The target is a toxin from Cyanobacteriota, possibly just one domain of it.

Target sequence: MNHFRISKLAEKDLEDIWIYLGQQNEILADQKIAQIFDKFPMLAQFPNMGTKRDELQTGIRSFPVKPYIIFYIQDSASLEIVRIFHQSRDIESQFLNDDM

Starting nanobody, numbered sequentially along the chain: QVQLVESGGGLVQAGGSLRLSCAASGRTFLIYAMGWFRQAPGKEREFVAAIDAIGGSTYYADSVKGRFTISRDNAKNTVYLQMNSLKPEDTAVYYCAAVTSGFDLTDPENYDYWGQGTQVTVSS

All structures here are model-generated, and the effects on binding are predicted from them rather than measured.

What does I31V do to the starting design? The binder's I31, in CDR1, rests against F37 on a target helix.

Prediction: The variant ranks lower, and no reliable binding pose emerges. Valine is similarly greasy and branched but one carbon shorter, so reach may matter here. The starting design remains the incumbent, the best so far.

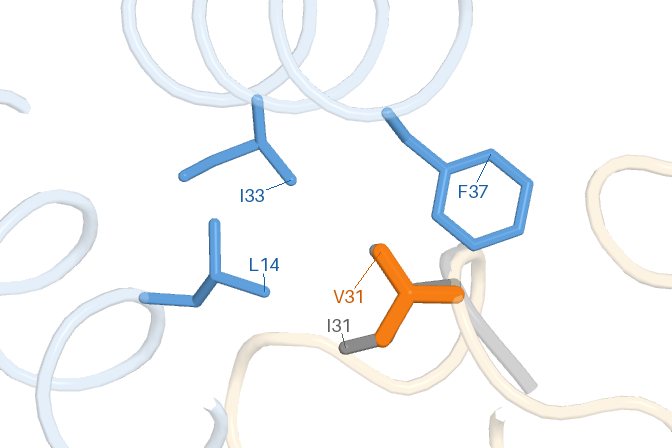
I31V near target L14, I33 and F37, with the old side chain gray, the new one orange and target residues blue. Here and below, any dashes link polar atoms that lie close in one sampled model; the text goes by what most predictions agree on, which may be fewer bonds.

How does Y32R fare? Next along CDR1, Y32 lies against the target's E11 and hydrogen-bonds to it.

Prediction: It underperforms in silico, with no dependable pose, and is dropped. Arginine could in principle pair with glutamate, but a flexible charged chain may be a poor substitute for a rigid ring that positions a hydroxyl.

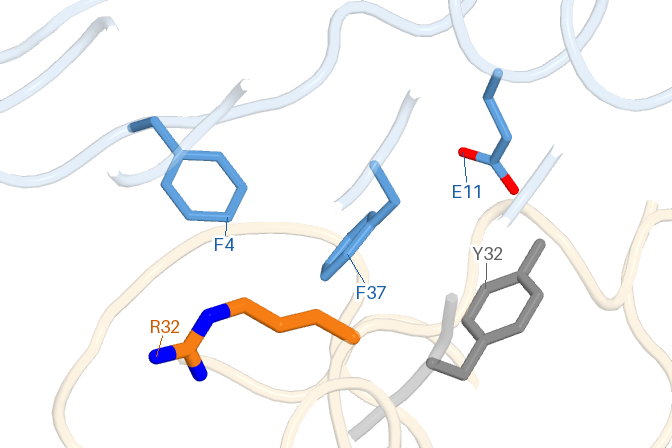
Y32R overlaid on the incumbent's pose, near target F4, E11 and F37.

What about A53L, T100S and S101D together? A53 in CDR2 touches the target's F37, while T100 and S101 in CDR3 sit against I6 and R5 of a target strand.

Prediction: The combination is computed to be unfavorable and is set aside. The model cannot place the binder with confidence, and the blame cannot be assigned to any one edit.

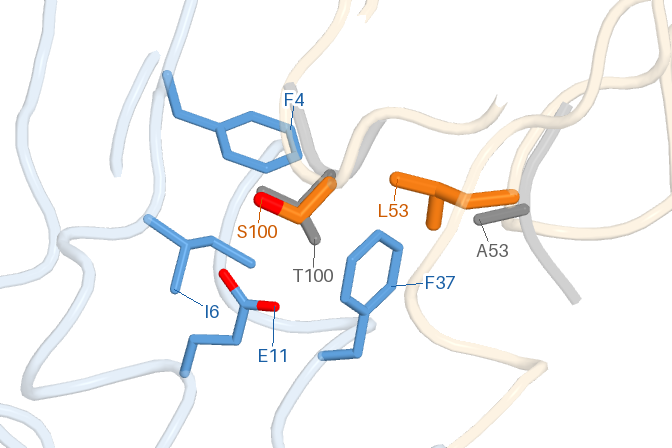
A53L and T100S overlaid on the incumbent's pose, near target F4, I6, E11 and F37.

How does Y32I compare? It puts a branched hydrocarbon in place of the tyrosine that bonds to the target's E11.

Prediction: This edit is expected to hurt, and the incumbent stays. The pose is uncertain, but isoleucine has no side-chain donor to offer a carboxylate, which could explain the result.

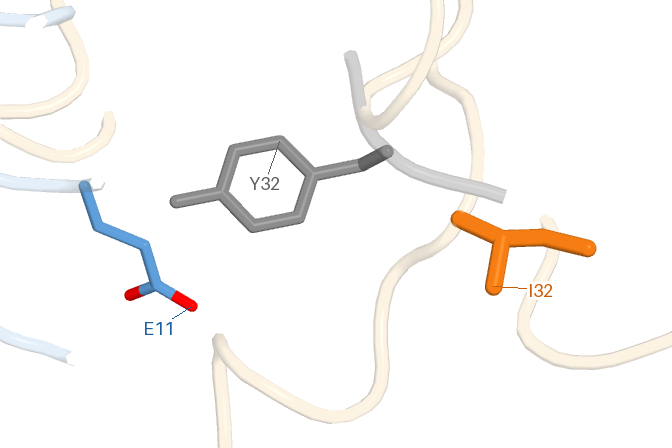
Y32I beside the target's E11.

What happens when I31M is paired with T100G? The original binder residues contact the target's F37 and I6, respectively.

Prediction: The pair ranks below the incumbent and yields no trustworthy pose. Methionine is more flexible than isoleucine, and glycine removes a side chain while loosening the backbone. Either could be responsible, and neither is kept.

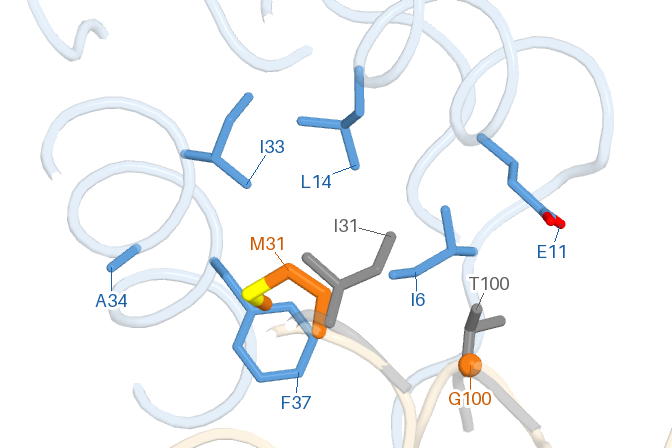
I31M and T100G overlaid on the incumbent's pose, near target I6, E11, L14, I33, A34 and F37.

Where does Y32V land? Here a small branched side chain replaces the ring lying against the target's E11.

Prediction: Lower than the incumbent, with the binding mode unresolved. Like isoleucine, valine supplies neither the ring nor the hydroxyl, and it probably falls short for the same reason. Y32 stays.

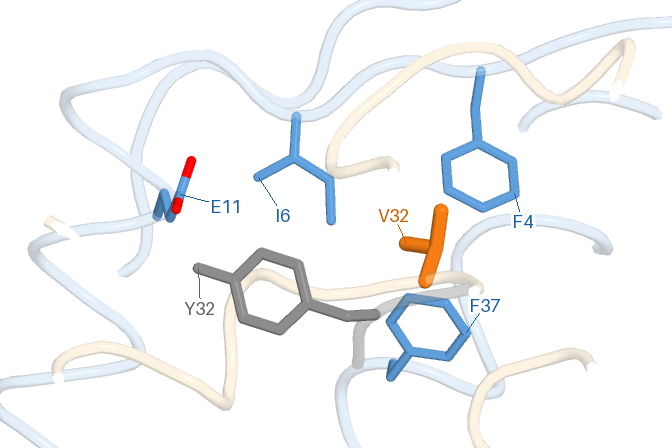
Y32V overlaid on the incumbent's pose, near target F4, I6, E11 and F37.

What does I31F bring? The isoleucine touching the target's F37 becomes an aromatic residue itself.

Prediction: The variant underperforms in silico and is discarded, without a convincing pose. Since both a smaller and a larger hydrophobe rank lower, this site seems to select for isoleucine's shape more than for greasiness alone.

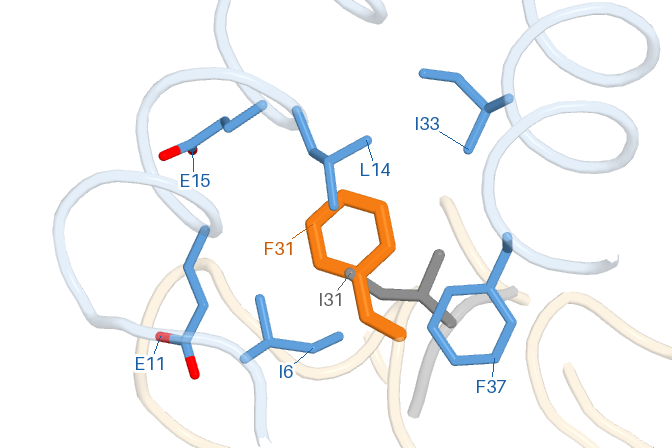
I31F among target I6, E11, L14, E15, I33 and F37.

How do R27P and Y32H work together? R27 in CDR1 lies across the target's E15, W18 and I19, with a backbone hydrogen bond to W18. Y32 bonds to the target's E11.

Prediction: They are computed to be unfavorable, so the starting design holds. No firm pose is found. Proline restricts the backbone and lacks an amide hydrogen, while histidine has less reach than tyrosine, but their effects cannot be separated.

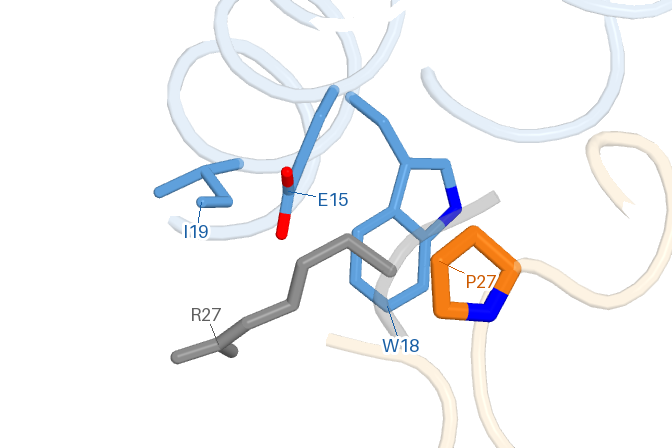
R27P near target E15, W18 and I19.

What is the effect of G102N? This CDR3 glycine only grazes the target's H3 and F4.

Prediction: The variant ranks far higher and becomes the incumbent. N102 nestles against the target's H3 and F4 and hydrogen-bonds to the backbone of N2 and F4, while its own main chain also pairs with F4. An asparagine amide can both donate and accept hydrogen bonds, which likely suits the exposed backbone at the start of this target strand.

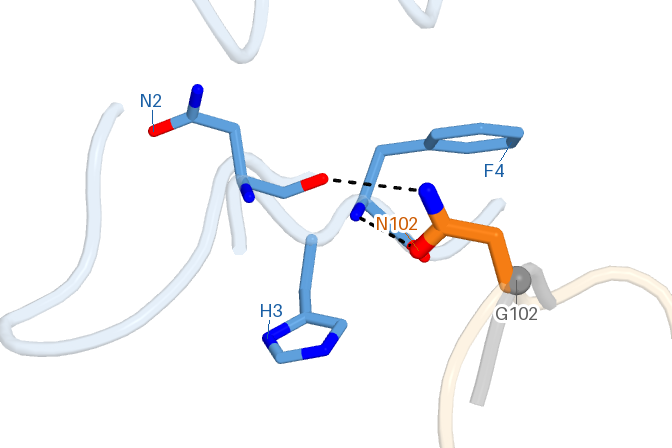
G102N alongside target N2, H3 and F4.

What follows from N102G with F103L? In the incumbent, N102 bonds to the target's backbone at N2 and F4, and its CDR3 neighbor F103 contacts the target's H3 and S78.

Prediction: The pair is expected to hurt badly, and both edits are rejected. G102 keeps only the main-chain bond to the target's F4, and L103 scarcely reaches H3. Losing the asparagine probably explains much of the drop, given its effect alone, though losing the ring may add to it.

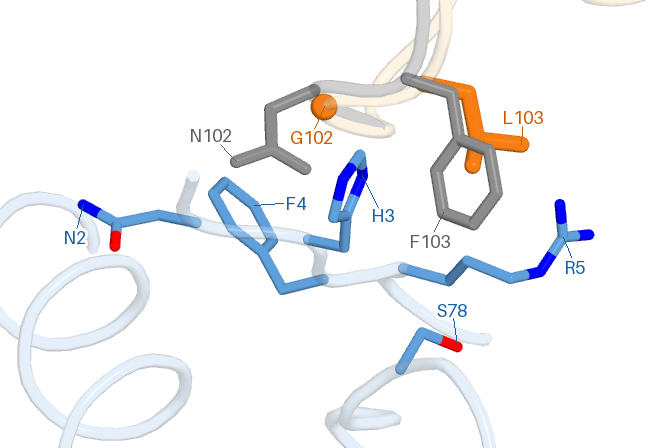
N102G and F103L near target N2, H3, F4, R5 and S78.

How do I54S and F103Y compare with the incumbent? I54 in CDR2 leans on the target's A34 and F37, and F103 on its H3 and S78.

Prediction: This variant outperforms it in silico and takes over. S54 makes no lasting contact, and Y103 stays on the target's H3 but leaves S78. In CDR1, L30 trades the target's D30 for F37, and I31 gains I6 and L14. The benefit may come from CDR1 settling more closely onto the hydrophobic surface, but neither edit can be credited individually.

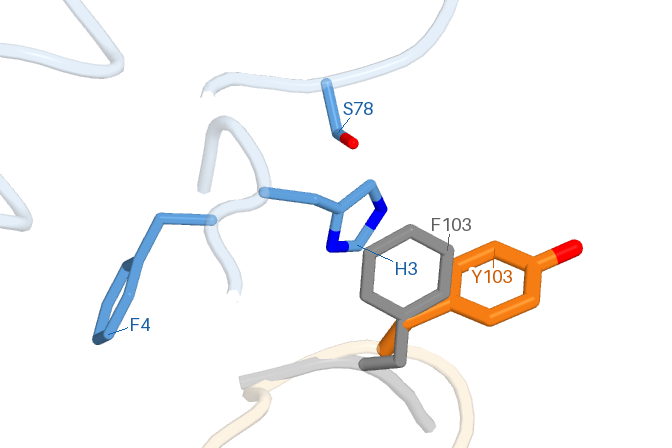
F103Y near target H3, F4 and S78.

What about combining I31L, Y32K and Y103F? The binder's I31 now contacts target I6, L14 and F37, while Y32 bonds to E11 and Y103 rests on H3.

Prediction: The trio ranks far lower, has no credible pose and is not kept. Earlier losses at binder positions 31 and 32 make those edits plausible causes, although the removal of Y103's hydroxyl could also contribute.

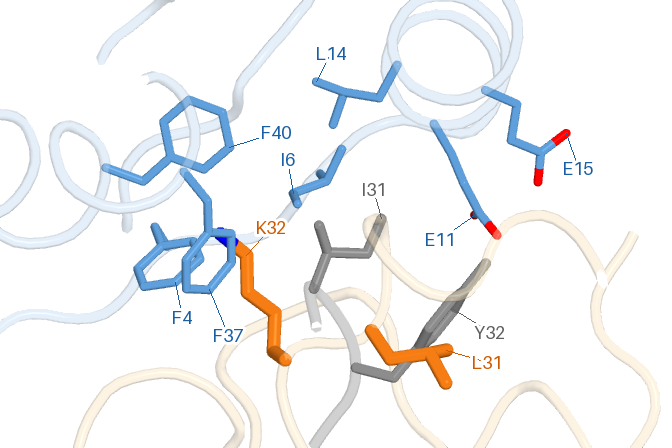
I31L and Y32K overlaid on the incumbent's pose, near target F4, I6, E11, L14, E15, F37 and F40.

What does Y113R change? Y113, at the end of CDR3, hydrogen-bonds to the target's K8 and E11 and also lies against E11.

Prediction: The edit is computed to be unfavorable, so tyrosine stays. R113 forms a salt bridge with the target's E11 but brings positive charge close to K8. The binder's T100 gains a bond to E11, while Y32 loses its packing there and framework residue Q1 loses its backbone bonds to target E11 and E15. A neutral hydroxyl seems a better match for opposite charges sitting side by side.

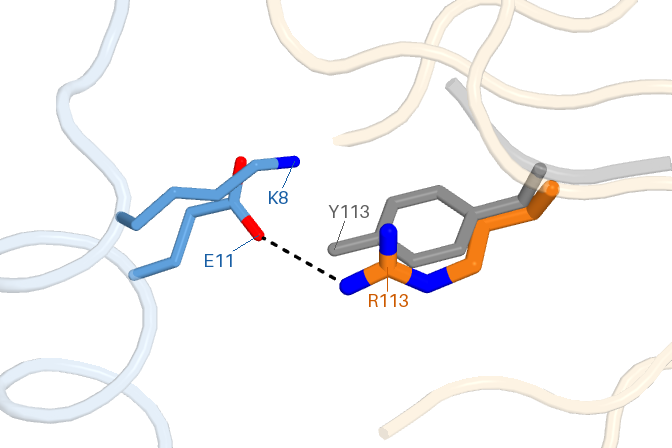
Y113R beside target K8 and E11.

How does T100S do alone? The binder's T100 hydrogen-bonds to the backbone of the target's I6, including through its own main chain, and touches I6 and E11.

Prediction: It ranks higher, giving a new incumbent. S100 preserves those contacts and adds a hydrogen bond to the target's E11, perhaps because the hydroxyl turns more freely without threonine's methyl. The gain comes even though the binder's Y113 loses its bond to target K8 and the binder's D112 nears the like-charged E11. The earlier triple containing T100S may have suffered from its other edits or its different background.

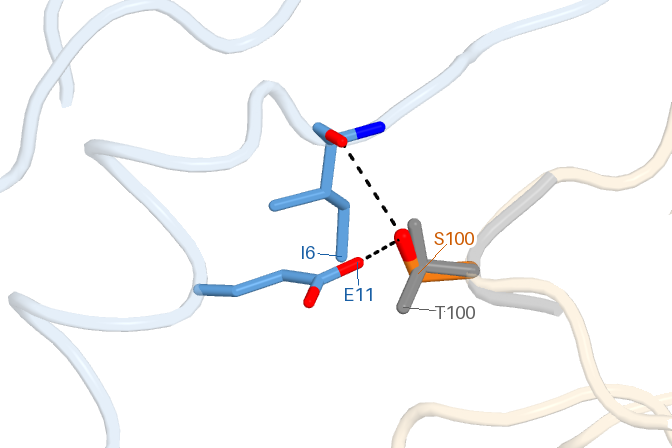
T100S near target I6 and E11.

And S100D? This replaces the serine that bonds to both the target's I6 backbone and its E11.

Prediction: The variant underperforms by a wide margin in silico, and S100 is retained. There is no reliable pose to inspect, but aspartate would replace a hydrogen-bond donor with a negative charge beside the target's glutamate, making repulsion a likely cause.

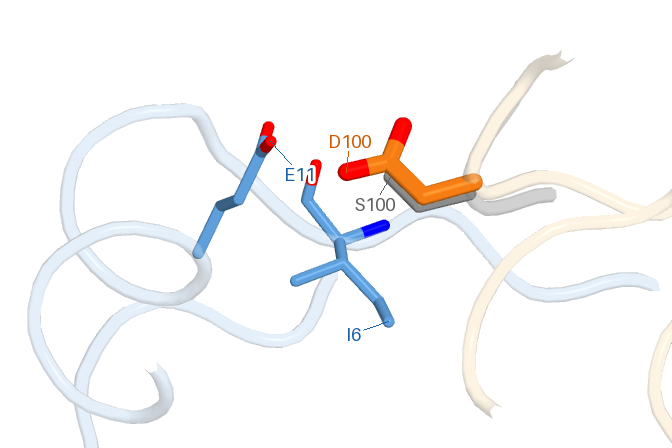
S100D near target I6 and E11.

How does Y32L fare in this background? The binder's Y32 still lies against the target's E11 and bonds to it.

Prediction: It ranks far below the incumbent and is dropped. L32 has no persistent target contact, and other CDR1 contacts go too: R27 loses its backbone bond to target W18, and T28 and L30 leave target I33. The binder's L30 regains target D30 and Y113 again bonds to target K8, evidently without compensating. Tyrosine may help seat the whole loop.

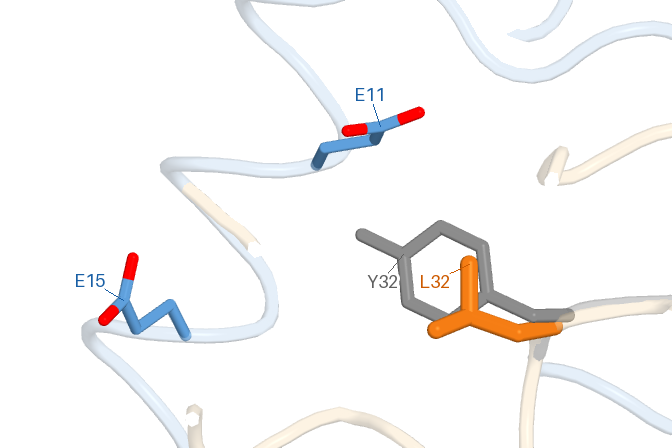
Y32L near target E11 and E15.

What do G55D, D104G and E109S do together? G55 is in CDR2, the other two are in CDR3, and none is in sustained contact with the target.

Prediction: The set is expected to help, and all three edits enter the incumbent. The new residues also stay clear of the target. The binder's S54 picks up target F37 and Y103 picks up F4 and S78, while the binder's S101 loses a bond to the F4 backbone. Altered loop shape or charge might be involved, but the contacts give no clear explanation and single out no edit.

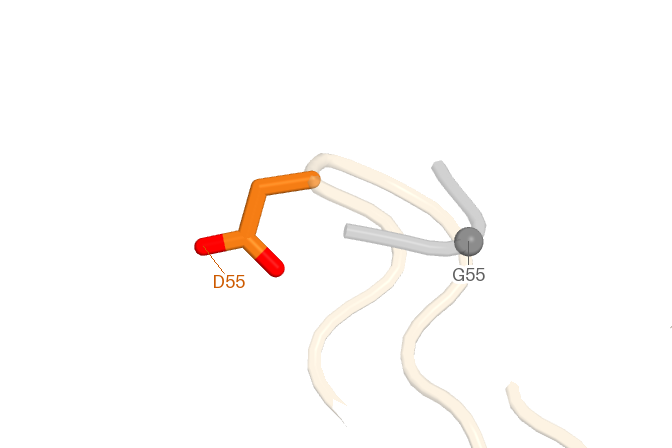
G55D with the previous binder overlaid on the new pose, and no target residue near enough to draw.

What happens with S54D? This CDR2 serine now sits against the target's F4 and F37.

Prediction: The edit ranks lower, leaving S54 in place. D54 touches the target's P41 instead, and the binder's Y103 loses contact with target S78. A carboxylate is costly to bury against aromatic rings, which may be why it leaves a site that uncharged residues can occupy.

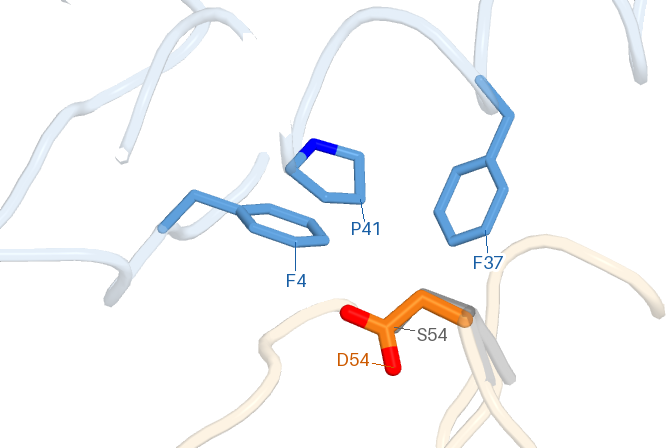
S54D near target F4, F37 and P41.

How does Y32I behave in the present incumbent? As before, it replaces the tyrosine that touches and bonds to the target's E11.

Prediction: It is computed to be strongly unfavorable, with no settled pose, and the incumbent stands. The gains elsewhere do not appear to relieve the need for tyrosine here.

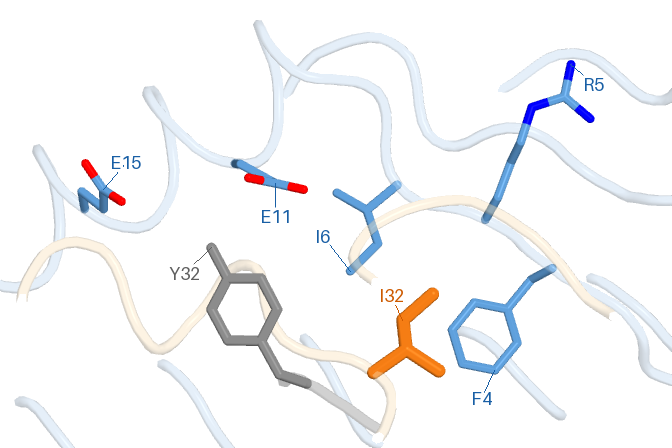
Y32I overlaid on the incumbent's pose, near target F4, R5, I6, E11 and E15.

The best design overall carries I54S, G55D, T100S, G102N, F103Y, D104G and E109S. It ranks far above the start, and its interface is predicted with confidence.

Final sequence: QVQLVESGGGLVQAGGSLRLSCAASGRTFLIYAMGWFRQAPGKEREFVAAIDASDGSTYYADSVKGRFTISRDNAKNTVYLQMNSLKPEDTAVYYCAAVSSNYGLTDPSNYDYWGQGTQVTVSS

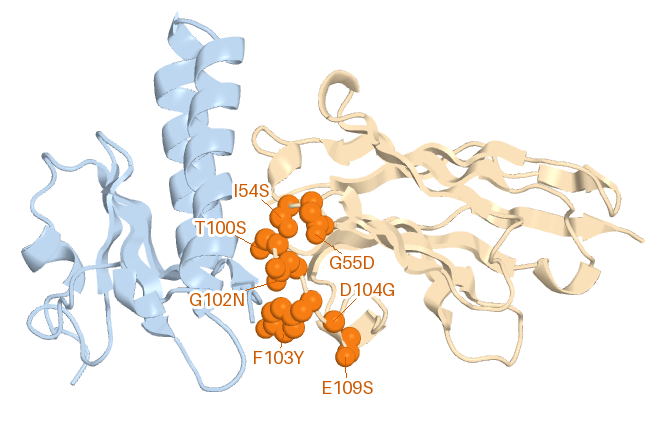
The final complex, with the target pale blue, the binder pale orange and side chains that differ from the start as orange spheres.

So what does this target want? The predictions favor a CDR3 that follows its N-terminal strand. Asparagine at binder position 102, the largest gain from a single edit, bonds to the backbone of target N2 and F4. A small hydroxyl residue at 100 links target I6 and E11. Tyrosine at 103 contacts target H3 and F4 and bonds to R5 and S78, though its edit was never isolated.

Around the target's E11, the predictions favor neutral hydrogen-bond donors: Y32, S100 and Y113. The binder's D112 supplies a salt bridge to target K8. On the hydrophobic face, they favor isoleucine at 31 against target I6, L14 and F37, with the binder's L30, A53 and uncharged S54 also meeting F37, and R27 lying across target W18 and I19.

They argue against replacing Y32, resizing I31, returning position 102 to glycine, placing aspartate at 54 or 100, or putting arginine at 113, where pairing with the target's E11 also means approaching its K8.